# Fitting a Minibinder to the Loops of an FHA Domain

An arginine, long and positively charged, stood among the surface loops that formed the binding site. The target was an FHA domain-containing protein from Actinomycetes, and the binder was a helical protein of 66 residues. Every structure and outcome here reflects a model's prediction, not a laboratory measurement.

Target sequence: SFETADDLTTGRFRIRSQAEAQVTDNDQRTRTRSARAVLVVNGTRHPLRAPGLVVGRGTEADLRINDPGISRQHVEFIVNGDDLEVVDLGSTNGMLVNGTKAGRAVLHDGSEVKIGRTTMTVRVDGEA

Starting binder: QPRRYNFAEAVEYMYSFVRENLRSGKMKSFSYEDEYDMLSRLVYFMEENGGTLSDELLEKILKDLL

Modelled complex:
Amino acid sequence: SFETADDLTTGRFRIRSQAEAQVTDNDQRTRTRSARAVLVVNGTRHPLRAPGLVVGRGTEADLRINDPGISRQHVEFIVNGDDLEVVDLGSTNGMLVNGTKAGRAVLHDGSEVKIGRTTMTVRVDGEA
Amino acid sequence: QPRRYNFAEAVEYMYSFVRENLRSGKMKSFSYEDEYDMLSRLVYFMEENGGTLSDELLEKILKDLL
């Protein structure tokens, strides 16, 4: 019933619910896109937000990993809307993406990026 | 003929590299922490490469100090 009618002016409640659903779906989708991905490393979640995240052994990296096989700046995760990529930054050891050597790769939910002896997993909310 | 370095040779090369770059000013310092870190990397890469390193790989490893 419409005790939500106080929040609904009746045209406004019905229209608001439909319009809010339409706008909210667009806005929620946009907001969800901007906050949807994390990088799981050694059991810890690290947000992947635009413009990205540099991973390495050195203090100049955004995410530091204490692994002697990792360069000081090893890879960069690049976030552009829904697009996720990883780029090798000229590392000593390169990277494997889903088990395959790559200089650059597109990432999806469940993608695994291995550098040195460390495996990093991408997880994306609401995508399977 | 590519030159290969065993661990002792790689360590010796590392110290020469450090000394030269400290003299030139390309390196600001080389602490005990830096030394331990680089020795750990040399061990890692030796293990991954069957006990020797190519000159190309050794140079890439050492450039990380700069």
């Amino acid at each position: 019933s419409f005790e939500t009618a106080d929040d609904l002016t009746t045209g406004r409640f019905r229209i608001r619910s439909q319009a809010e659903a339409q706008v909210t779906d667009n806005d929620q989708r946009t907001r969800t896109r901007s906050a949807r991905a994390v990088l799981v490393v050694n059991g810890t979640r690290h947000p992947l937000r635009a413009p990205g995240l540099v991973v390495g052994r050195g203090t100049e990296a955004d995410l530091r990993i204490n692994d002697p096989g990792i360069s000081r700046q090893h890879v960069e995760f690049i976030v552009n809307g829904d697009d996720l990529e990883v780029v090798d930054l000229g590392s000593t050891n390169g990277m494997l993406v889903n088990g395959t050597k790559a200089g650059r790769a597109v990432l999806h939910d469940g993608s695994e990026v291995k550098i040195g002896r460390t495996t990093m997993t991408v997880r994306v909310d609401g995508e399977a | 003929q590519p030159r290969r370095y065993n661990f002792a040779e790689a360590v010796e090369y590392m110290y020469s590299f450090v000394r030269e770059n400290l003299r030139s000013g390309k390196m600001k310092s080389f602490s005990y922490e830096d030394e331990y870190d680089m020795l750990s990397r040399l061990v890692y890469f030796m293990e991954e490469n069957g006990g020797t390193l190519s000159d190309e790989l050794l140079e890439k490893i050492l450039k990380d100090l700069l």

Initially, the binder's D37 (helix 2) and D64 (helix 3) formed salt bridges with that arginine, target R57. Further along helix 2, R41, Y44 and F45 lay against target P68, G69, T92 and N93, while E47 and E48 paired with target R117. Each mutant was made from the best design so far and compared with it.

## 1. Y15R

For predicted binding to the target, Y15R was beneficial. Neither the aromatic tyrosine nor the charged arginine at this helix 1 position made steady contact with the target, so the interface offered no explanation. Y15R was carried forward.

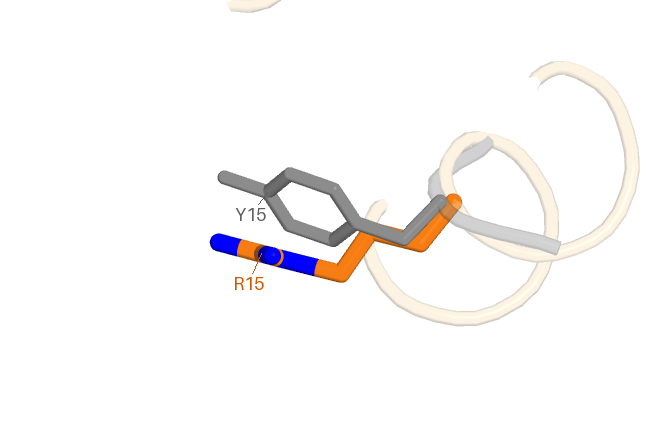
Y15R, with the old side chain gray and the new one orange; target residues, blue in these close-ups, are too distant to appear. In every panel, a dashed line is a polar contact in that particular model; the description keeps to bonds found in a majority of the models.

## 2. D37Q and R41Y

The predicted call on D37Q with R41Y was greatly reduced binding. The binder's D37 had paired with target R57, and R41 had hydrogen-bonded to target T92 and the backbone of P68 and I70. The mutant could not be placed reliably on the target. Lost charge pairing, a bulky ring at 41, or both may have been responsible. It was discarded.

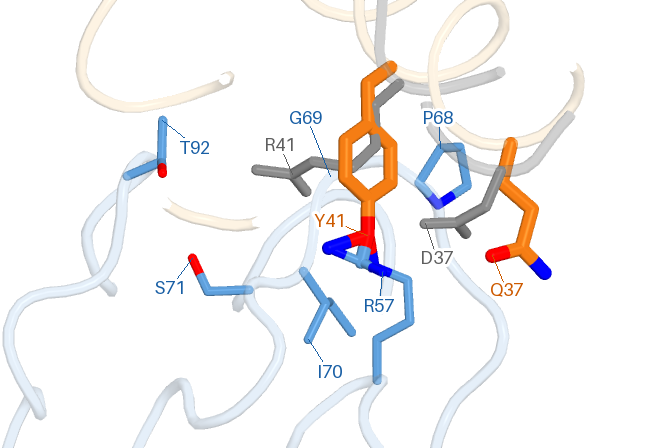
D37Q and R41Y, with target R57, P68, I70 and T92.

## 3. R41V and F45H

According to the model, R41V with F45H likely enhanced binding. Despite its hydrogen bonds, the binder's R41 had held a positive charge near target R57, whereas the small, neutral valine simply rested against target P68. F45 had lain against target T92 and N93, and histidine added a hydrogen bond to N93. Relieved repulsion and the new bond were both plausible causes. Both mutations were kept.

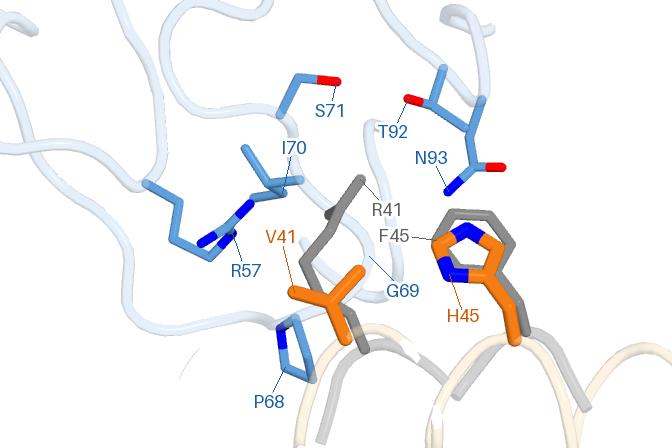
R41V and F45H, with target R57, P68, T92 and N93.

## 4. L65Q

Following L65Q, the binder was expected to bind much less tightly. The leucine, on helix 3, had no lasting target contact. Glutamine hydrogen-bonded to target R57, but the binder's D64 lost its salt bridge to R57, and D64 and K60 lost their bonds to the backbone of target R72 and T92, respectively. The new bond apparently came at the expense of more valuable ones. Leucine stayed.

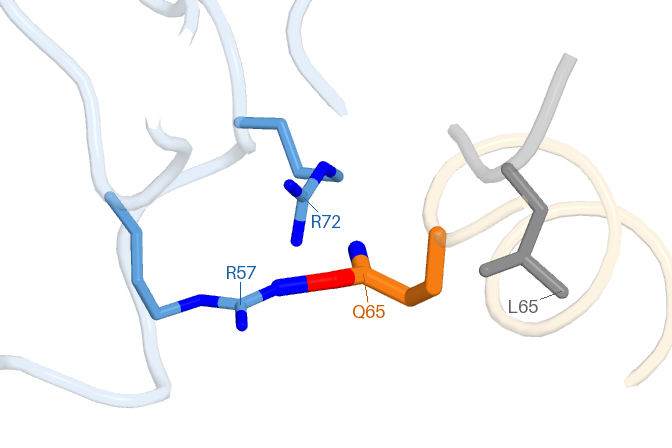
L65Q, with target R57 and R72.

## 5. K60N and D64Q

Carrying K60N and D64Q, the design was predicted to be a far weaker binder than the best design so far. K60 had lain along target T92 and bonded to its backbone, while the shorter asparagine only grazed it. Q64 hydrogen-bonded to target R57 and T92, but lacked the aspartate's salt bridge and its hold on target S71 and R72. Neutral amides seemed poor substitutes here, and the pair was dropped.

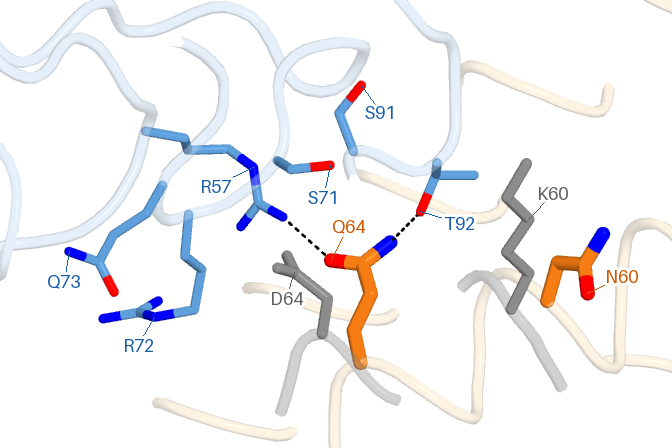
K60N and D64Q, with target R57, S71, R72 and T92.

## 6. N6T and V41F

For computed binding, N6T with V41F was very harmful. Binder position 6, in a loop, stayed clear of the interface. Phenylalanine at 41 spread beyond the valine's contact with target P68 to reach R57, G69, S71 and T92. The binder's D37 gained a salt bridge to target R72, but H45 lost its bond to target N93. The ring may have wedged the surfaces out of register. Neither mutation was kept.

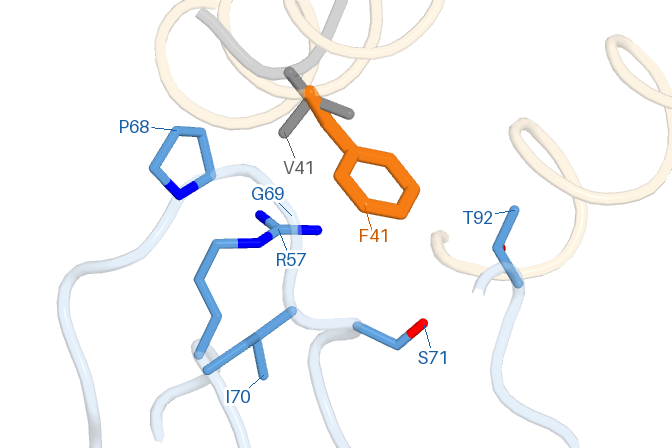
V41F, with target R57, P68, G69, S71 and T92.

## 7. R19L and H45W

The prediction for R19L with H45W was essentially unchanged binding. Position 19, on helix 1, engaged the target in neither form. Tryptophan at 45 gave up the histidine's hydrogen bond to target N93 but covered T92 and N93. Meanwhile the binder's Y44 bonded to N93 and V41 reached target R57, perhaps compensating. The best design so far stood.

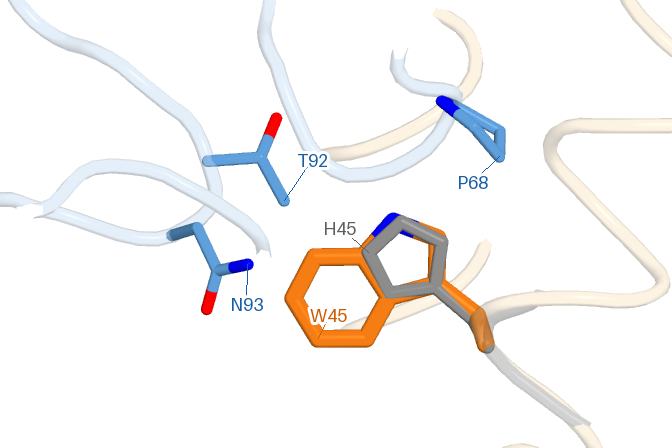
H45W, with target P68, T92 and N93.

## 8. V41A and Y44Q

By the model's account, V41A with Y44Q likely diminished binding severely. The binder's V41 and Y44 had both leaned on target P68, with the tyrosine also covering G69 and R117. With alanine and glutamine, no convincing bound arrangement emerged. Proline packs well against aromatic and aliphatic groups, so the pair probably removed too much nonpolar surface. It was rejected.

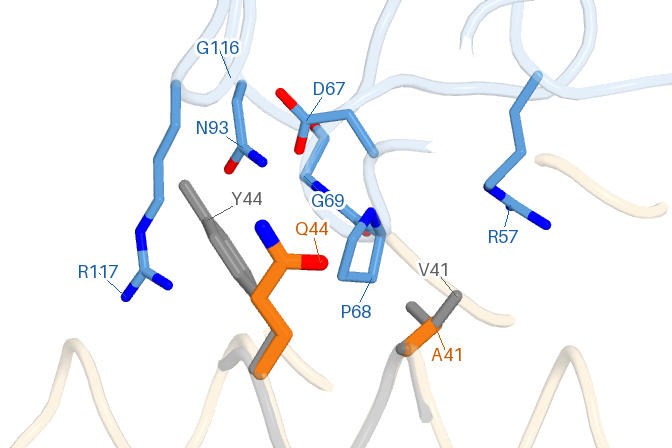
V41A and Y44Q laid onto the earlier design's pose, with target P68, G69 and R117.

## 9. S40G and D64Q

After S40G and D64Q, the modelled binder held the target far less tightly. Serine and glycine at 40 both merely brushed target P68, although glycine can destabilize a helix. Q64 only skimmed target S71 and T92, losing the aspartate's links to R57 and R72. The shared mutation with mutant 5 cast suspicion on D64Q, though it was never tested alone. Both changes were discarded.

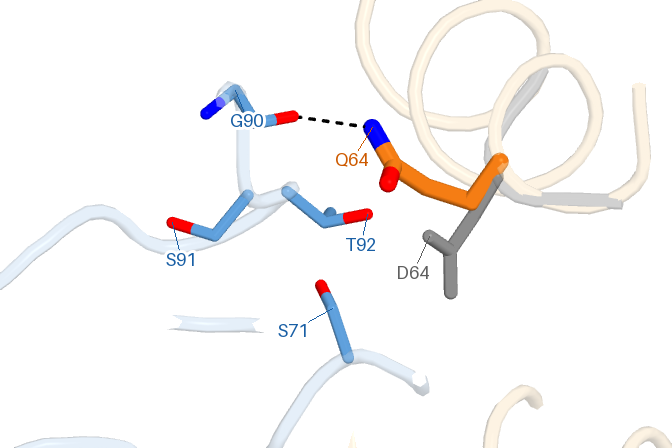
D64Q, with the old binder laid onto the new pose, beside target S71 and T92.

## 10. Y44F

With Y44F, the design was probably a weaker binder in the model. Phenylalanine met the same target residues as tyrosine: P68, G69 and R117. These contacts did not explain the loss. The missing hydroxyl may have suited the polar surroundings, since Y44 had bonded to target N93 in the starting design and mutant 7. Tyrosine was retained.

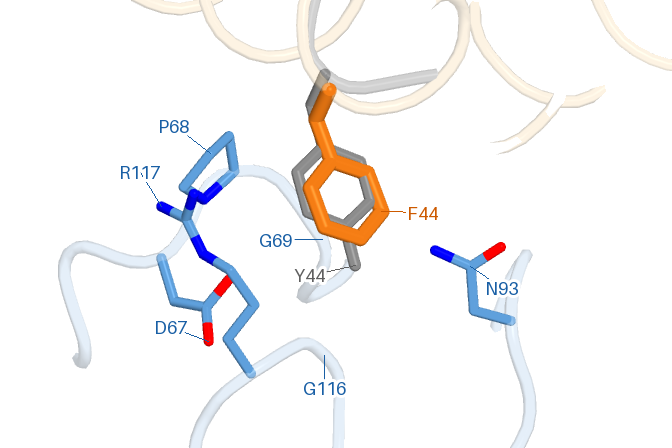
Y44F, with target P68, G69, N93 and R117.

## 11. S40K and V43A

For predicted binding, S40K with V43A was favorable. Both lay on helix 2. The longer lysine lightly touched target N66 as well as P68, while position 43 remained out of contact. The binder's V41 now also met target R57. Lysine and alanine both favor helices, which may have helped the helix settle, but their contributions could not be separated. Both were carried forward.

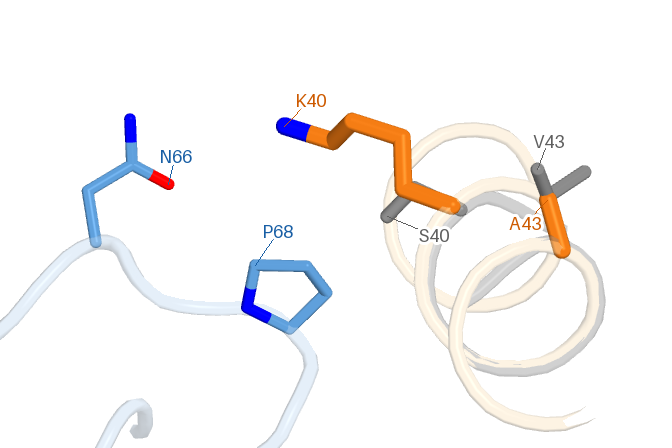
S40K and V43A, with target N66 and P68.

## 12. E47K and I61P

The computed verdict on E47K with I61P was sharply reduced binding. Reversing the charge at 47 removed its salt bridge to target R117. P61 pressed on target T92, which isoleucine had only grazed, but proline tends to distort helices. The binder's D64 lost target R57 and S71, K60 switched from the backbone of target T92 to G90, and D37 picked up target R72. Either mutation could have done the damage, and neither was kept.

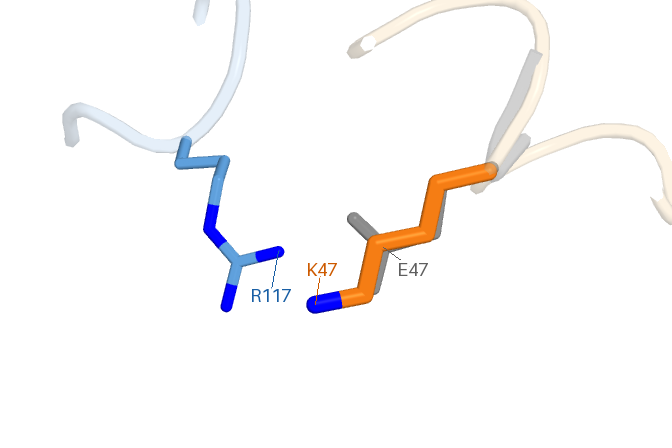
E47K, with target R117.

## 13. R19A

The model suggested that R19A had no appreciable effect on binding. Neither arginine nor alanine at this helix 1 position held a contact with the target. As in mutant 7, the long, charged side chain appeared dispensable. The best design so far was unchanged.

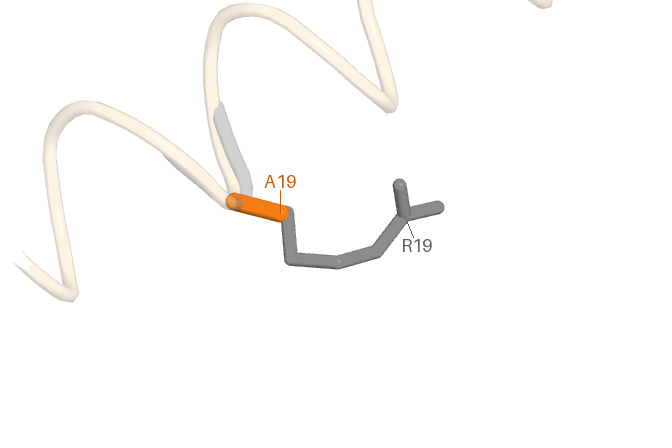
R19A, with no target residue close enough to be drawn.

## 14. E47D and K60S

Following E47D and K60S, the binder was expected to bind about as tightly as before. The shorter aspartate still formed a salt bridge with target R117. Serine gave up the lysine's packing against target T92 but still hydrogen-bonded to that residue. Preserving these partnerships seemed to matter more than side-chain length. The pair was not adopted.

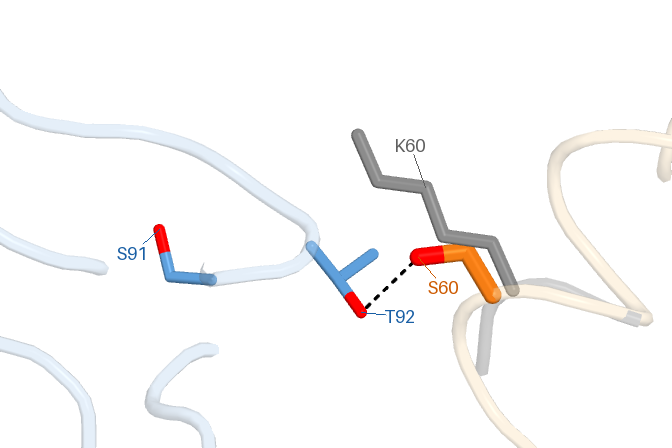
K60S, with target S91 and T92.

## 15. L57Y and D64K

Carrying L57Y and D64K, the design was predicted to be a much weaker binder. The binder's own L57, on helix 3, had only just reached target T92, and tyrosine added bulk there. D64K put a positive charge where aspartate had engaged target R57 and R72, making repulsion a likely contributor. The model found no dependable placement, and the mutant was discarded.

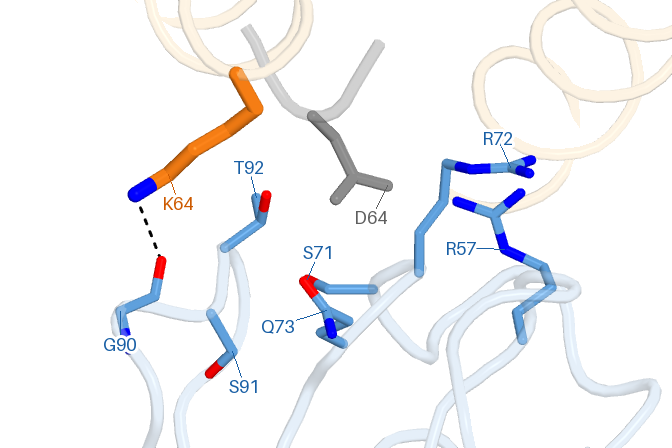
D64K, with target R57, S71, R72 and T92.

## 16. D37N and K60S

For modelled binding, D37N with K60S was strongly harmful. Asparagine resembles aspartate in shape but has no charge, and N37 lost both the salt bridge and the packing against target R57. S60 still bonded to target T92, yet the binder shifted on the target. Because K60S had been tolerated in mutant 14, D37N was the likelier cause. The pair was rejected.

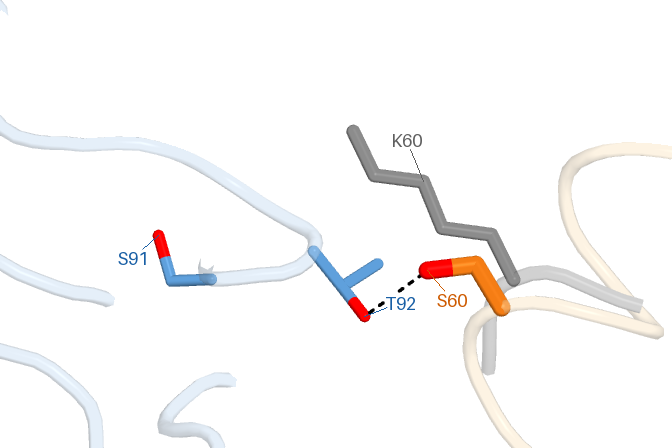
K60S, with target S91 and T92.

## What the target wants

The best design overall was mutant 11, which carried Y15R, S40K, R41V, V43A and F45H. It had a confidently modelled interface and was predicted to bind far better than the starting design.

Final binder: QPRRYNFAEAVEYMRSFVRENLRSGKMKSFSYEDEYDMLKVLAYHMEENGGTLSDELLEKILKDLL

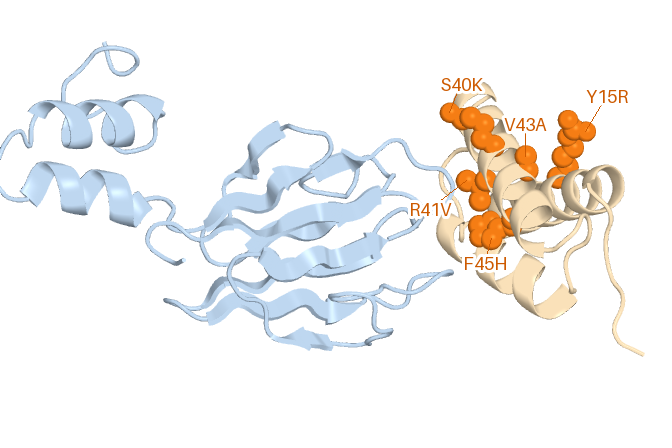
The final complex, with the target pale blue, the binder pale orange and the side chains that differ from the start as orange spheres.

The predictions favored acids facing the target's arginines. Binder D37 and D64 both paired with target R57, and every mutant lacking either fared far worse, though always alongside a second mutation. Acids at 47 and 48 met target R117, with either glutamate or aspartate serving at 47.

Around target P68, the predictions favored a compact nonpolar valine at binder position 41 and tyrosine, hydroxyl included, at 44. Near target T92 and N93 there was more latitude: histidine or tryptophan at 45, and a hydrogen-bonding lysine or serine at 60. The gains with R15 and the K40/A43 pair had little direct contact to explain them.

The predictions argued for avoiding neutral or positive replacements of the acids, aromatic bulk at 41, loss of nonpolar cover over target P68, and changes that risked unseating helix 3, such as proline at 61 or glutamine at 65.